A nanobody against a high-potential iron-sulfur protein

The starting design is a nanobody of 118 residues that rests its three binding loops, CDR1 to CDR3, and part of its framework against a high-potential iron-sulfur protein from Bacteriovoracales. Every structure and outcome here is computed, and none comes from measurement.

Target sequence: MDRRKFFMSGALGLASLVGARSVLANECKVGAEPAGKKVAKNKERLDYVVNAADAKSHAKYKAGSTCANCKFYKKAKEEGGYAPCPMLANKYVSNCGWCKSYAAAK

Starting nanobody: QVKLEESGGGLVQAGGSLRLSCAASGRTDSLFFRGWFRQTPGKERELVAAIFIGIGDTHYADSVKGRFTISRDNAKSTVYLQMNSLKPEDTAVYYCAAYEDDVDDFYWGPGTQVTVSS

Predicted structure:
């Protein structure tokens, strides 16, 4: 796993074989929907997408924005990469997701 | 077990200002955020502004940034929305809201009408 401890783009020759696979895995991997929970669906409200990669062309999207780093994401209740979001009617949203009401957490 | 009541709405000319107040009664010690939403007929409620209780940060919809300011008084029982440079597009029913972390649910006020005439 590539950590911050290497700091830089070029460090990554040691991962070159794994890097081919890692390039394909740079996307956030959407987890399995939690059983027994109401889960927000693509474009249900607020232009929500289960994976922020699908929001890249959205006028309000900014790189790096996902539910995982959103102030509204209820991380303490996270299950399998999903947690409730007040903005999506308390439905569970993917931590890979995004919506147009995104608010960056500090 | 939290009750919210808005005040301060009304009719104002474009360019004017209004200050909305939201008094809370009941238990407010486990709130995740307090906020203001607005709604026009036929549309869903949209978030206008929020203040997050634990970290104290604020958030604003892009359409109101620089014009609206959310604040909370020292007693933590009342939040305000200062609305400056009002536009006809700001005409809506404004609802104050509180979201309680432990019950994962919203409390809503009954709403106050804000009408901005051109």
């Amino acid at each position: 796993m590539d950590r911050r401890k290497f700091f830089m783009s070029g460090a990554l020759g040691l991962a070159s074989l794994v890097g081919a696979r890692s390039v394909l895995a740079n996307e956030c991997k959407v987890g399995a929907e939690p059983a027994g929970k109401k889960v927000a669906k693509n474009k249900e409200r607020l232009d929500y997408v289960v994976n922020a990669a699908d929001a890249k062309s959205h006028a309000k999207y900014k790189a790096g924005s996902t539910c995982a780093n959103c102030k509204f994401y209820k991380k303490a209740k996270e299950e399998g990469g999903y947690a409730p979001c007040p903005m999506l009617a308390n439905k569970y949203v993917s931590n890979c997701g995004w919506c147009k009401s995104y608010a960056a957490a500090k | 077990q939290v009750k919210l009541e808005e005040s301060g709405g009304g009719l104002v000319q474009a360019g004017g200002s209004l200050r909305l107040s939201c008094a809370a009664s009941g238990r407010t010690d486990s709130l995740f955020f307090r906020g203001w939403f607005r709604q026009t007929p036929g549309k869903e409620r949209e978030l206008v502004a929020a203040i997050f209780i634990g970290i104290g940060d604020t958030h604003y919809a892009d359409s109101v940034k620089g014009r609206f300011t959310i604040s909370r008084d020292n007693a933590k029982s009342t939040v305000y929305l200062q609305m400056n440079s009002l536009k006809p597009e700001d005409t809506a029913v404004y609802y104050c809201a509180a979201y309680e972390d432990d019950v994962d649910d919203f409390y809503w006020g009954p709403g106050t009408q804000v009408t901005v005439s051109s």

Residues are numbered sequentially along each chain, without an antibody numbering scheme. The nanobody's Phe33, Leu47, Phe52 and Phe106 lie against a nonpolar patch formed by the target's Phe72, Pro86 and Met87. Beside it, Asp57 of CDR2 forms salt bridges with the target's Lys71 and Lys106, while Asp101 and Asp104 of CDR3 pair with the target's Lys74. Each round mutates the working design, the best nanobody so far, and is judged against it.

The first round puts methionine in place of Arg34, aspartate in place of Tyr99 and methionine in place of Phe106, and predicted affinity increases. Position 34, in CDR1, has no lasting target contact either way. In CDR3, Asp99 keeps the tyrosine's hydrogen bond to the target's Asn90 and adds a salt bridge to Lys74. The flexible Met106 extends from the target's Pro86, which the phenylalanine touched, to Ala89 and Asn90. Either change could contribute, and all three mutations enter the working design.

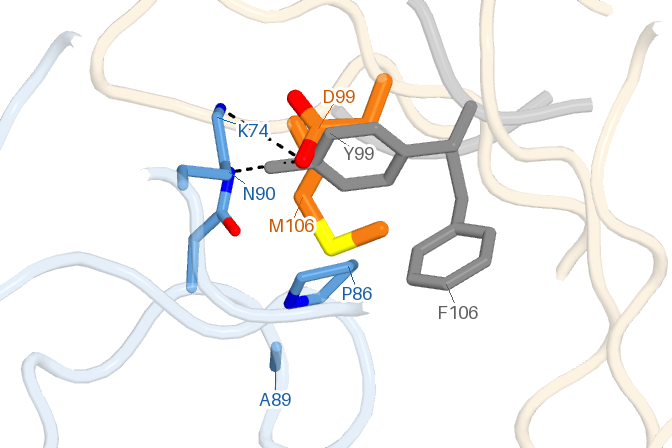
Aspartate in place of Tyr99 and methionine in place of Phe106 near the target's Lys74, Pro86, Ala89 and Asn90, with old side chains gray, new ones orange and target residues blue. Throughout, dashed lines are the polar contacts of just the one model drawn; only those that persist from model to model count as bonds in the text.

With lysine in place of Phe52, leucine in place of Ile55 and leucine in place of Asp104, predicted affinity decreases sharply. No reliable binding pose emerges. The two CDR2 residues only grazed the target, but Asp104 now had salt bridges to its Lys37 and Lys77. Removing that charge while adding a lysine near the target's Lys71 plausibly suits this basic surface poorly.

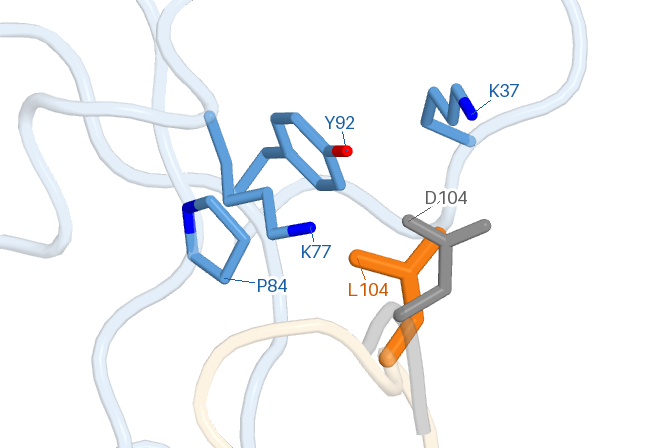
Leucine in place of Asp104, with the target's Lys37, Lys77, Pro84 and Tyr92.

Tyrosine in place of Ala50, together with arginine in place of Met106, is far inferior by the score. The complex cannot be modelled with confidence. Ala50 of CDR2 sat against the target's Met87, where a ring may not fit, and arginine would bring charge to the largely nonpolar site around the target's Pro86 and Ala89.

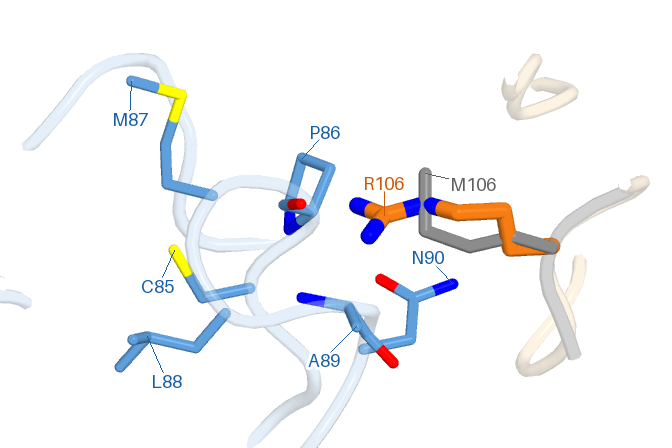
Arginine in place of Met106, laid onto the earlier pose beside target residues Cys85 to Asn90.

Next come lysine in place of Asp57, asparagine in place of Asp99 and isoleucine in place of Asp101, a set expected to hurt greatly. The pose becomes uncertain. Asp101 was peripheral, but the other two aspartates paired with the target's Lys71 and Lys74. Losing three negative charges and gaining a positive one probably works against the approach to these lysines.

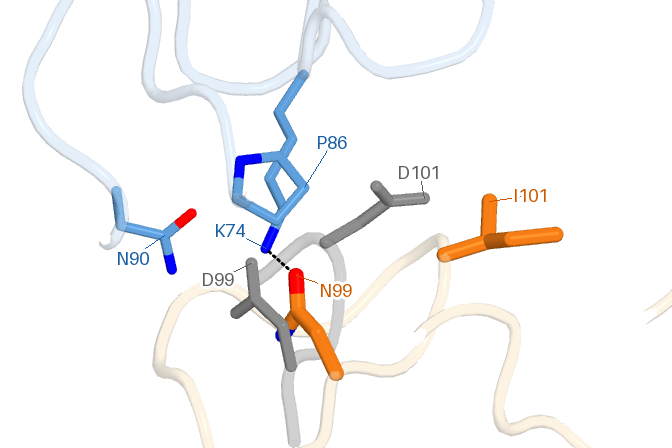
Asparagine in place of Asp99 and isoleucine in place of Asp101, with the target's Lys74, Pro86 and Asn90.

Predicted affinity increases with tyrosine in place of Asp57 and threonine in place of Val103. Tyr57 trades the salt bridge to the target's Lys71 for packing against Phe72, so an acid is dispensable here. Thr103 retains the valine's backbone hydrogen bond to the target's Lys74. Nearby, the nanobody's Phe52 gains contact with Pro86 and Met87, and its His59 hydrogen-bonds to Ser101. Better coverage of the nonpolar patch may explain the gain, and both mutations are kept.

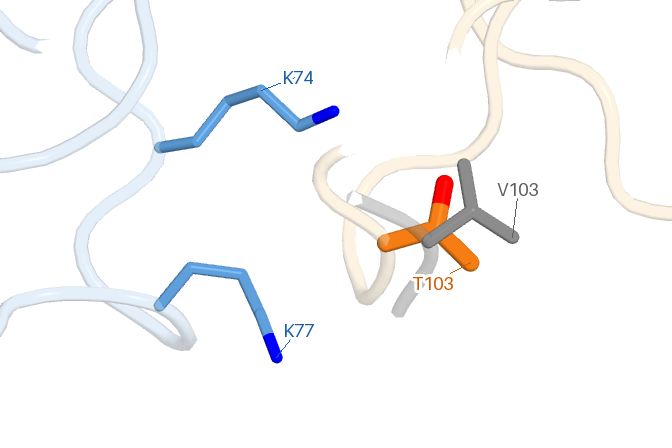
Threonine in place of Val103, with the target's Lys74 and Lys77.

A round with tryptophan in place of Phe52, alanine in place of Asp99 and proline in place of Asp101 lowers predicted affinity steeply. It yields no dependable pose. Tryptophan may be too bulky for the space by the target's Phe72, Pro86 and Met87. Alanine cannot make the bonds of Asp99 to Lys74 and Asn90, and proline may constrain CDR3.

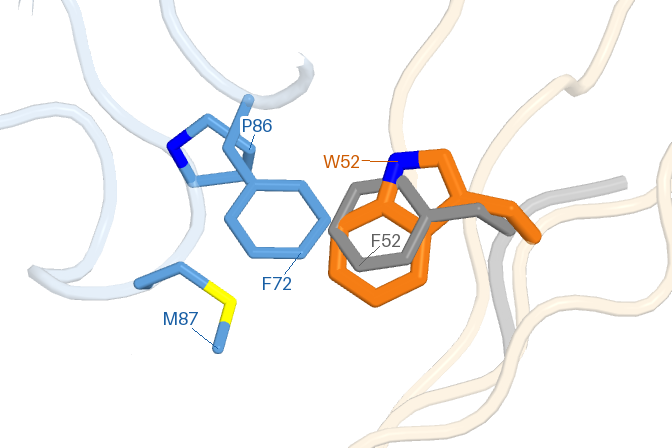
Tryptophan in place of Phe52, laid onto the earlier pose by the target's Phe72, Pro86 and Met87.

Tyrosine in place of Phe33, on its own, is expected to hurt a great deal. Both rings lie against the target's Pro86, so the contacts do not explain the loss. One possibility is that the added hydroxyl on this CDR1 residue is shielded from water without finding a hydrogen-bond partner.

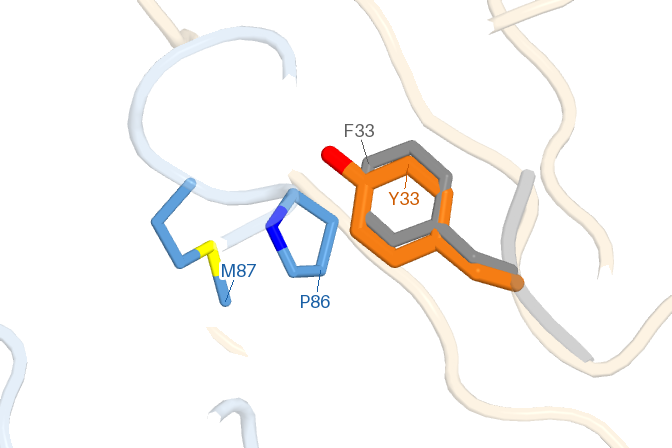
Tyrosine in place of Phe33, with the target's Pro86 and Met87.

Histidine in place of Asp104 is inferior by the score. It still hydrogen-bonds to the target's Tyr92 and touches Lys77, and its backbone bonds to Asn90. However, the salt bridge to Lys37 and the packing against Pro84 and Tyr92 disappear. A mostly neutral ring appears to be an incomplete substitute for a carboxylate between lysines.

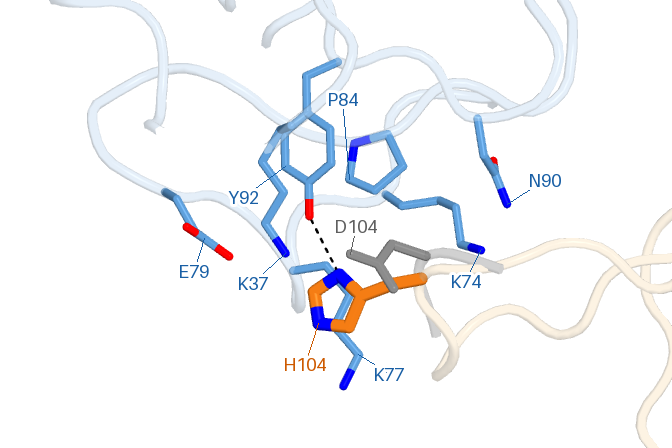
Histidine in place of Asp104, with target residues including Lys37, Lys77, Asn90 and Tyr92.

When the nanobody takes histidine in place of Phe33, glycine in place of Asp99 and glutamine in place of Met106, predicted affinity decreases greatly. No pose can be trusted. Two nonpolar neighbors of the target's Pro86 turn polar and the side chain that bound Lys74 and Asn90 is gone, so several causes are possible.

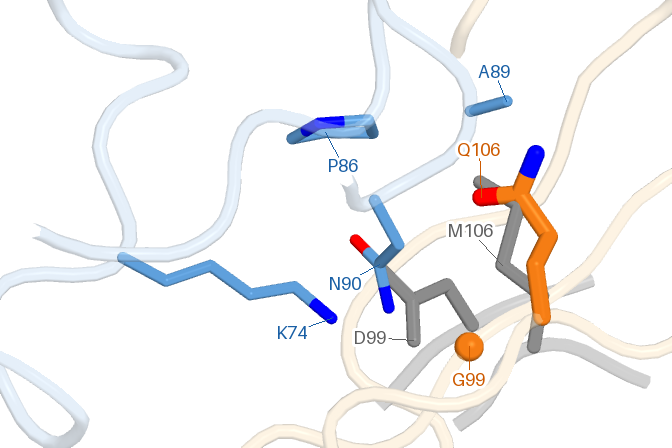
Glutamine in place of Met106 and glycine in place of Asp99, with the target's Lys74, Pro86, Ala89 and Asn90.

Leucine in place of Asp102 with glutamine in place of Met106 is much inferior by the score. Position 102 only brushes the target near Lys77 in either form. Gln106 still lies against the target's Ala89 and Asn90, but exchanges packing on Pro86 for a hydrogen bond to its backbone. That bond may not repay the cost of taking an amide out of water, though the lost charge at 102 could also matter.

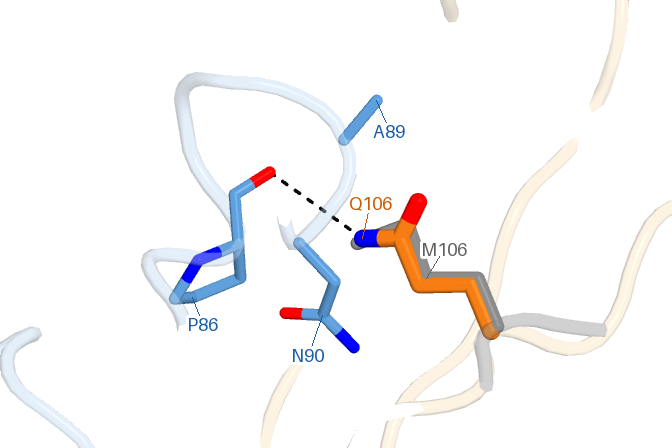
Glutamine in place of Met106, with the target's Pro86, Ala89 and Asn90.

Serine in place of Thr103 leaves predicted affinity essentially unchanged. The hydrogen bond to the target's Lys74 comes from the backbone and persists, which suggests that the threonine's methyl group matters little. The working design keeps Thr103.

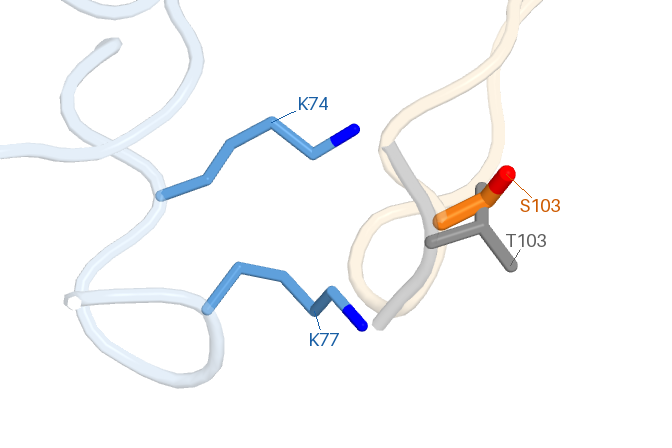
Serine in place of Thr103, with the target's Lys74 and Lys77.

Tyrosine in place of Phe33, now paired with glutamate in place of Asp102, brings a large decrease in predicted affinity. Tyr33 stays against the target's Pro86 and Glu102 gains a backbone hydrogen bond to Lys77, while the nanobody's Asp104 loses its packing against Lys77, Pro84 and Tyr92. Since Tyr33 alone caused a large drop, it is the likelier cause.

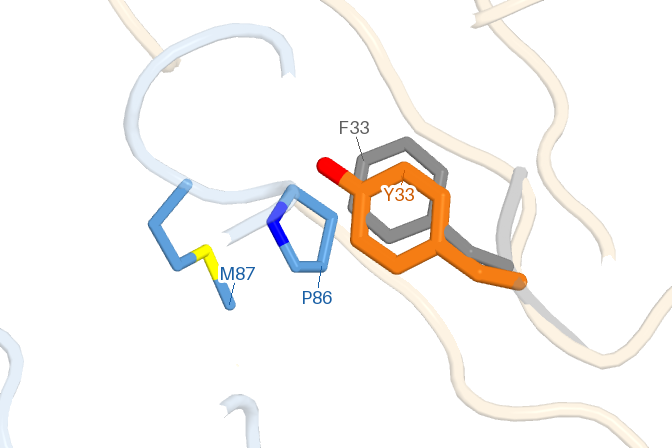
Tyrosine in place of Phe33, with the target's Pro86 and Met87.

With leucine in place of Phe52, predicted affinity increases greatly. The smaller side chain gives up the target's Pro86 and Met87 and settles against Lys71 and Phe72. The nanobody's Phe33 now reaches Phe72 and Met87 as well as Pro86, and its framework residue Phe37 regains Met87. Trimming one side chain seems to let its neighbors fit the patch more closely. Leu52 joins the working design.

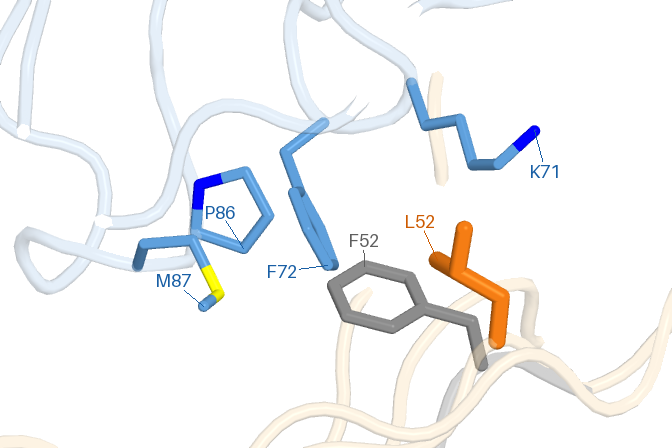
Leucine in place of Phe52, with the target's Lys71, Phe72, Pro86 and Met87.

The combination of tyrosine in place of Phe33, asparagine in place of Tyr57 and threonine in place of Met106 is expected to hurt severely. The prediction settles on no credible pose. Besides repeating the unfavorable hydroxyl at 33, it shortens the side chain that covered the target's Lys71, Phe72 and Ala103 and the one that spanned Pro86, Ala89 and Asn90.

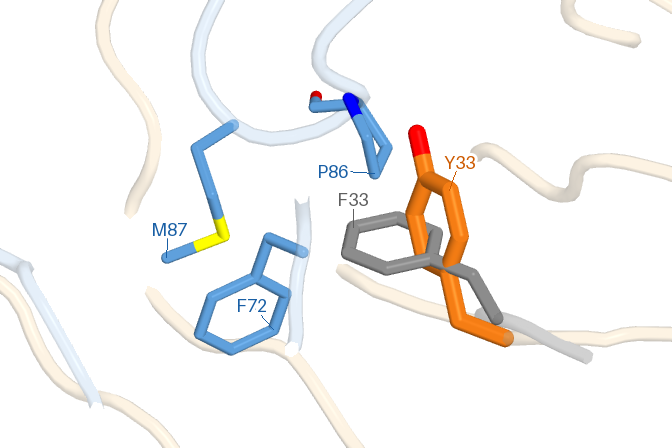
Tyrosine in place of Phe33, laid onto the earlier pose by the target's Phe72, Pro86 and Met87.

Threonine in place of Asp104 and proline in place of Met106 make a design far inferior by the score. Thr104 keeps a backbone hydrogen bond to the target's Asn90 but loses the salt bridges to Lys37 and Lys77 and the hydrogen bond to Tyr92. Pro106 touches only Asn90. CDR3 thus gives up both charge pairing and nonpolar contact.

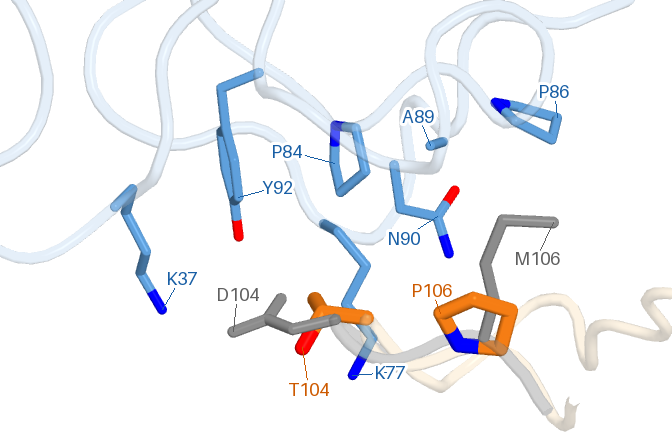
Threonine in place of Asp104 and proline in place of Met106, with target residues including Lys37, Lys77, Pro86 and Ala89.

Predicted affinity falls steeply with isoleucine in place of Phe33, leucine in place of Asp99 and valine in place of Asp102. No convincing pose remains. Isoleucine may not span the target's Phe72, Pro86 and Met87 as the ring did, and leucine offers nothing polar to Lys74 or Asn90.

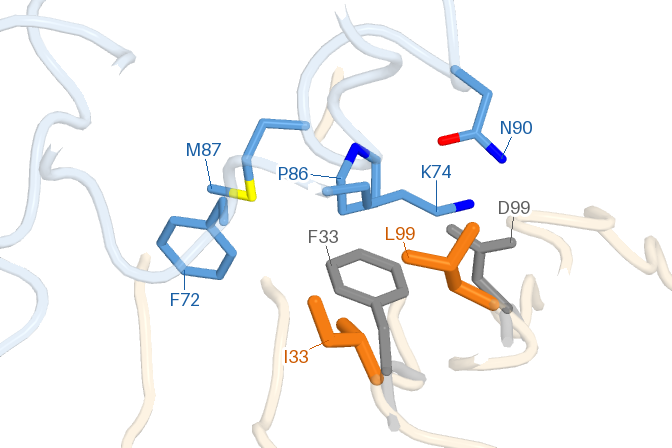
Isoleucine in place of Phe33 and leucine in place of Asp99, laid onto the earlier pose by the target's Phe72, Lys74, Pro86, Met87 and Asn90.

Asparagine in place of Ile55, tyrosine in place of Thr103 and threonine in place of Asp104 are together expected to hurt. Asn55 loses the isoleucine's contact with the target's Lys71, and Thr104 again forfeits the bonds to Lys37, Lys77 and Tyr92. Tyr103 preserves the backbone hydrogen bond to Lys74, making the other two the more probable causes.

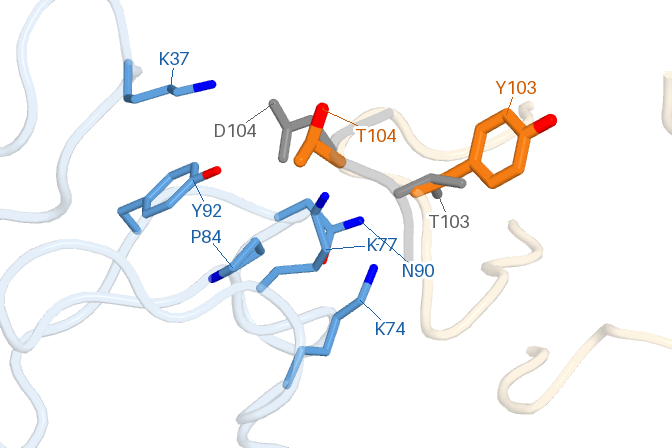
Threonine in place of Asp104 and tyrosine in place of Thr103, with target residues including Lys37, Lys74, Lys77 and Tyr92.

Histidine in place of Asp99, with glutamate in place of Asp101, decreases predicted affinity by a wide margin. His99 touches and hydrogen-bonds to the target's Lys74 and Asn90, and Glu101 adds a backbone bond to Lys74. Yet the salt bridge from position 99 is gone, and the nanobody's Asp104 no longer packs against Tyr92. The added contacts apparently cannot replace a well-placed charge.

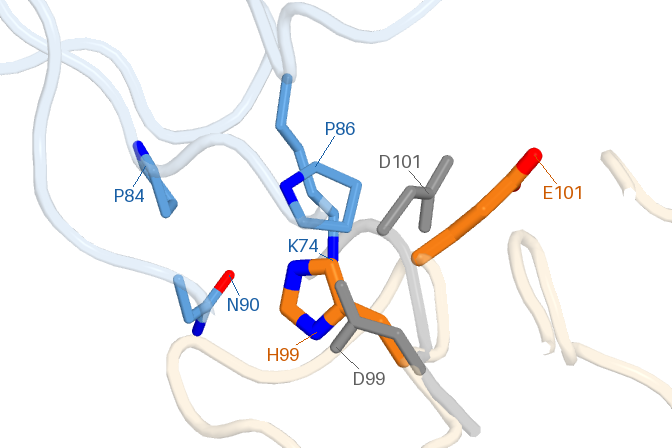
Histidine in place of Asp99 and glutamate in place of Asp101, with the target's Lys74, Pro84, Pro86 and Asn90.

The best design overall is the working design with Met34, Leu52, Tyr57, Asp99, Thr103 and Met106. It is far superior to the start by the score, and its interface is predicted with confidence.

Final nanobody: QVKLEESGGGLVQAGGSLRLSCAASGRTDSLFFMGWFRQTPGKERELVAAILIGIGYTHYADSVKGRFTISRDNAKSTVYLQMNSLKPEDTAVYYCAADEDDTDDMYWGPGTQVTVSS

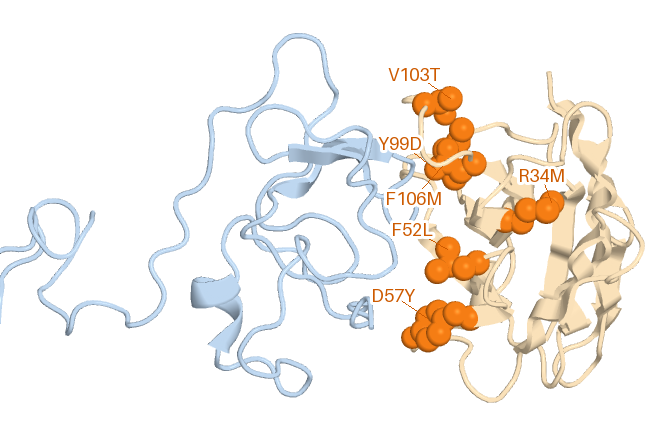
The whole final complex, with the target pale blue, the nanobody pale orange and the side chains that differ from the start as orange spheres.

The predictions favor a binder that covers the target's Phe72, Pro86 and Met87 with closely fitted nonpolar side chains. The clearest preferences are phenylalanine over tyrosine at nanobody position 33 and leucine over phenylalanine at 52. Tyr57 and Met106 extend the coverage toward the target's Lys71 and Ala89, though neither was tested alone. Around this patch, the predictions favor aspartate at 99, facing the target's Lys74 and Asn90, and at 104, facing Lys37, Lys77 and Tyr92. Position 103 binds through its backbone and takes serine about as well as threonine. The changes to avoid are a hydroxyl at 33 and loss of the acid at 104 and, on the less direct evidence of combined mutations, loss of the acid at 99, bulk at 50 or 52, polar or short side chains at 106, and positive charge near the target's lysines.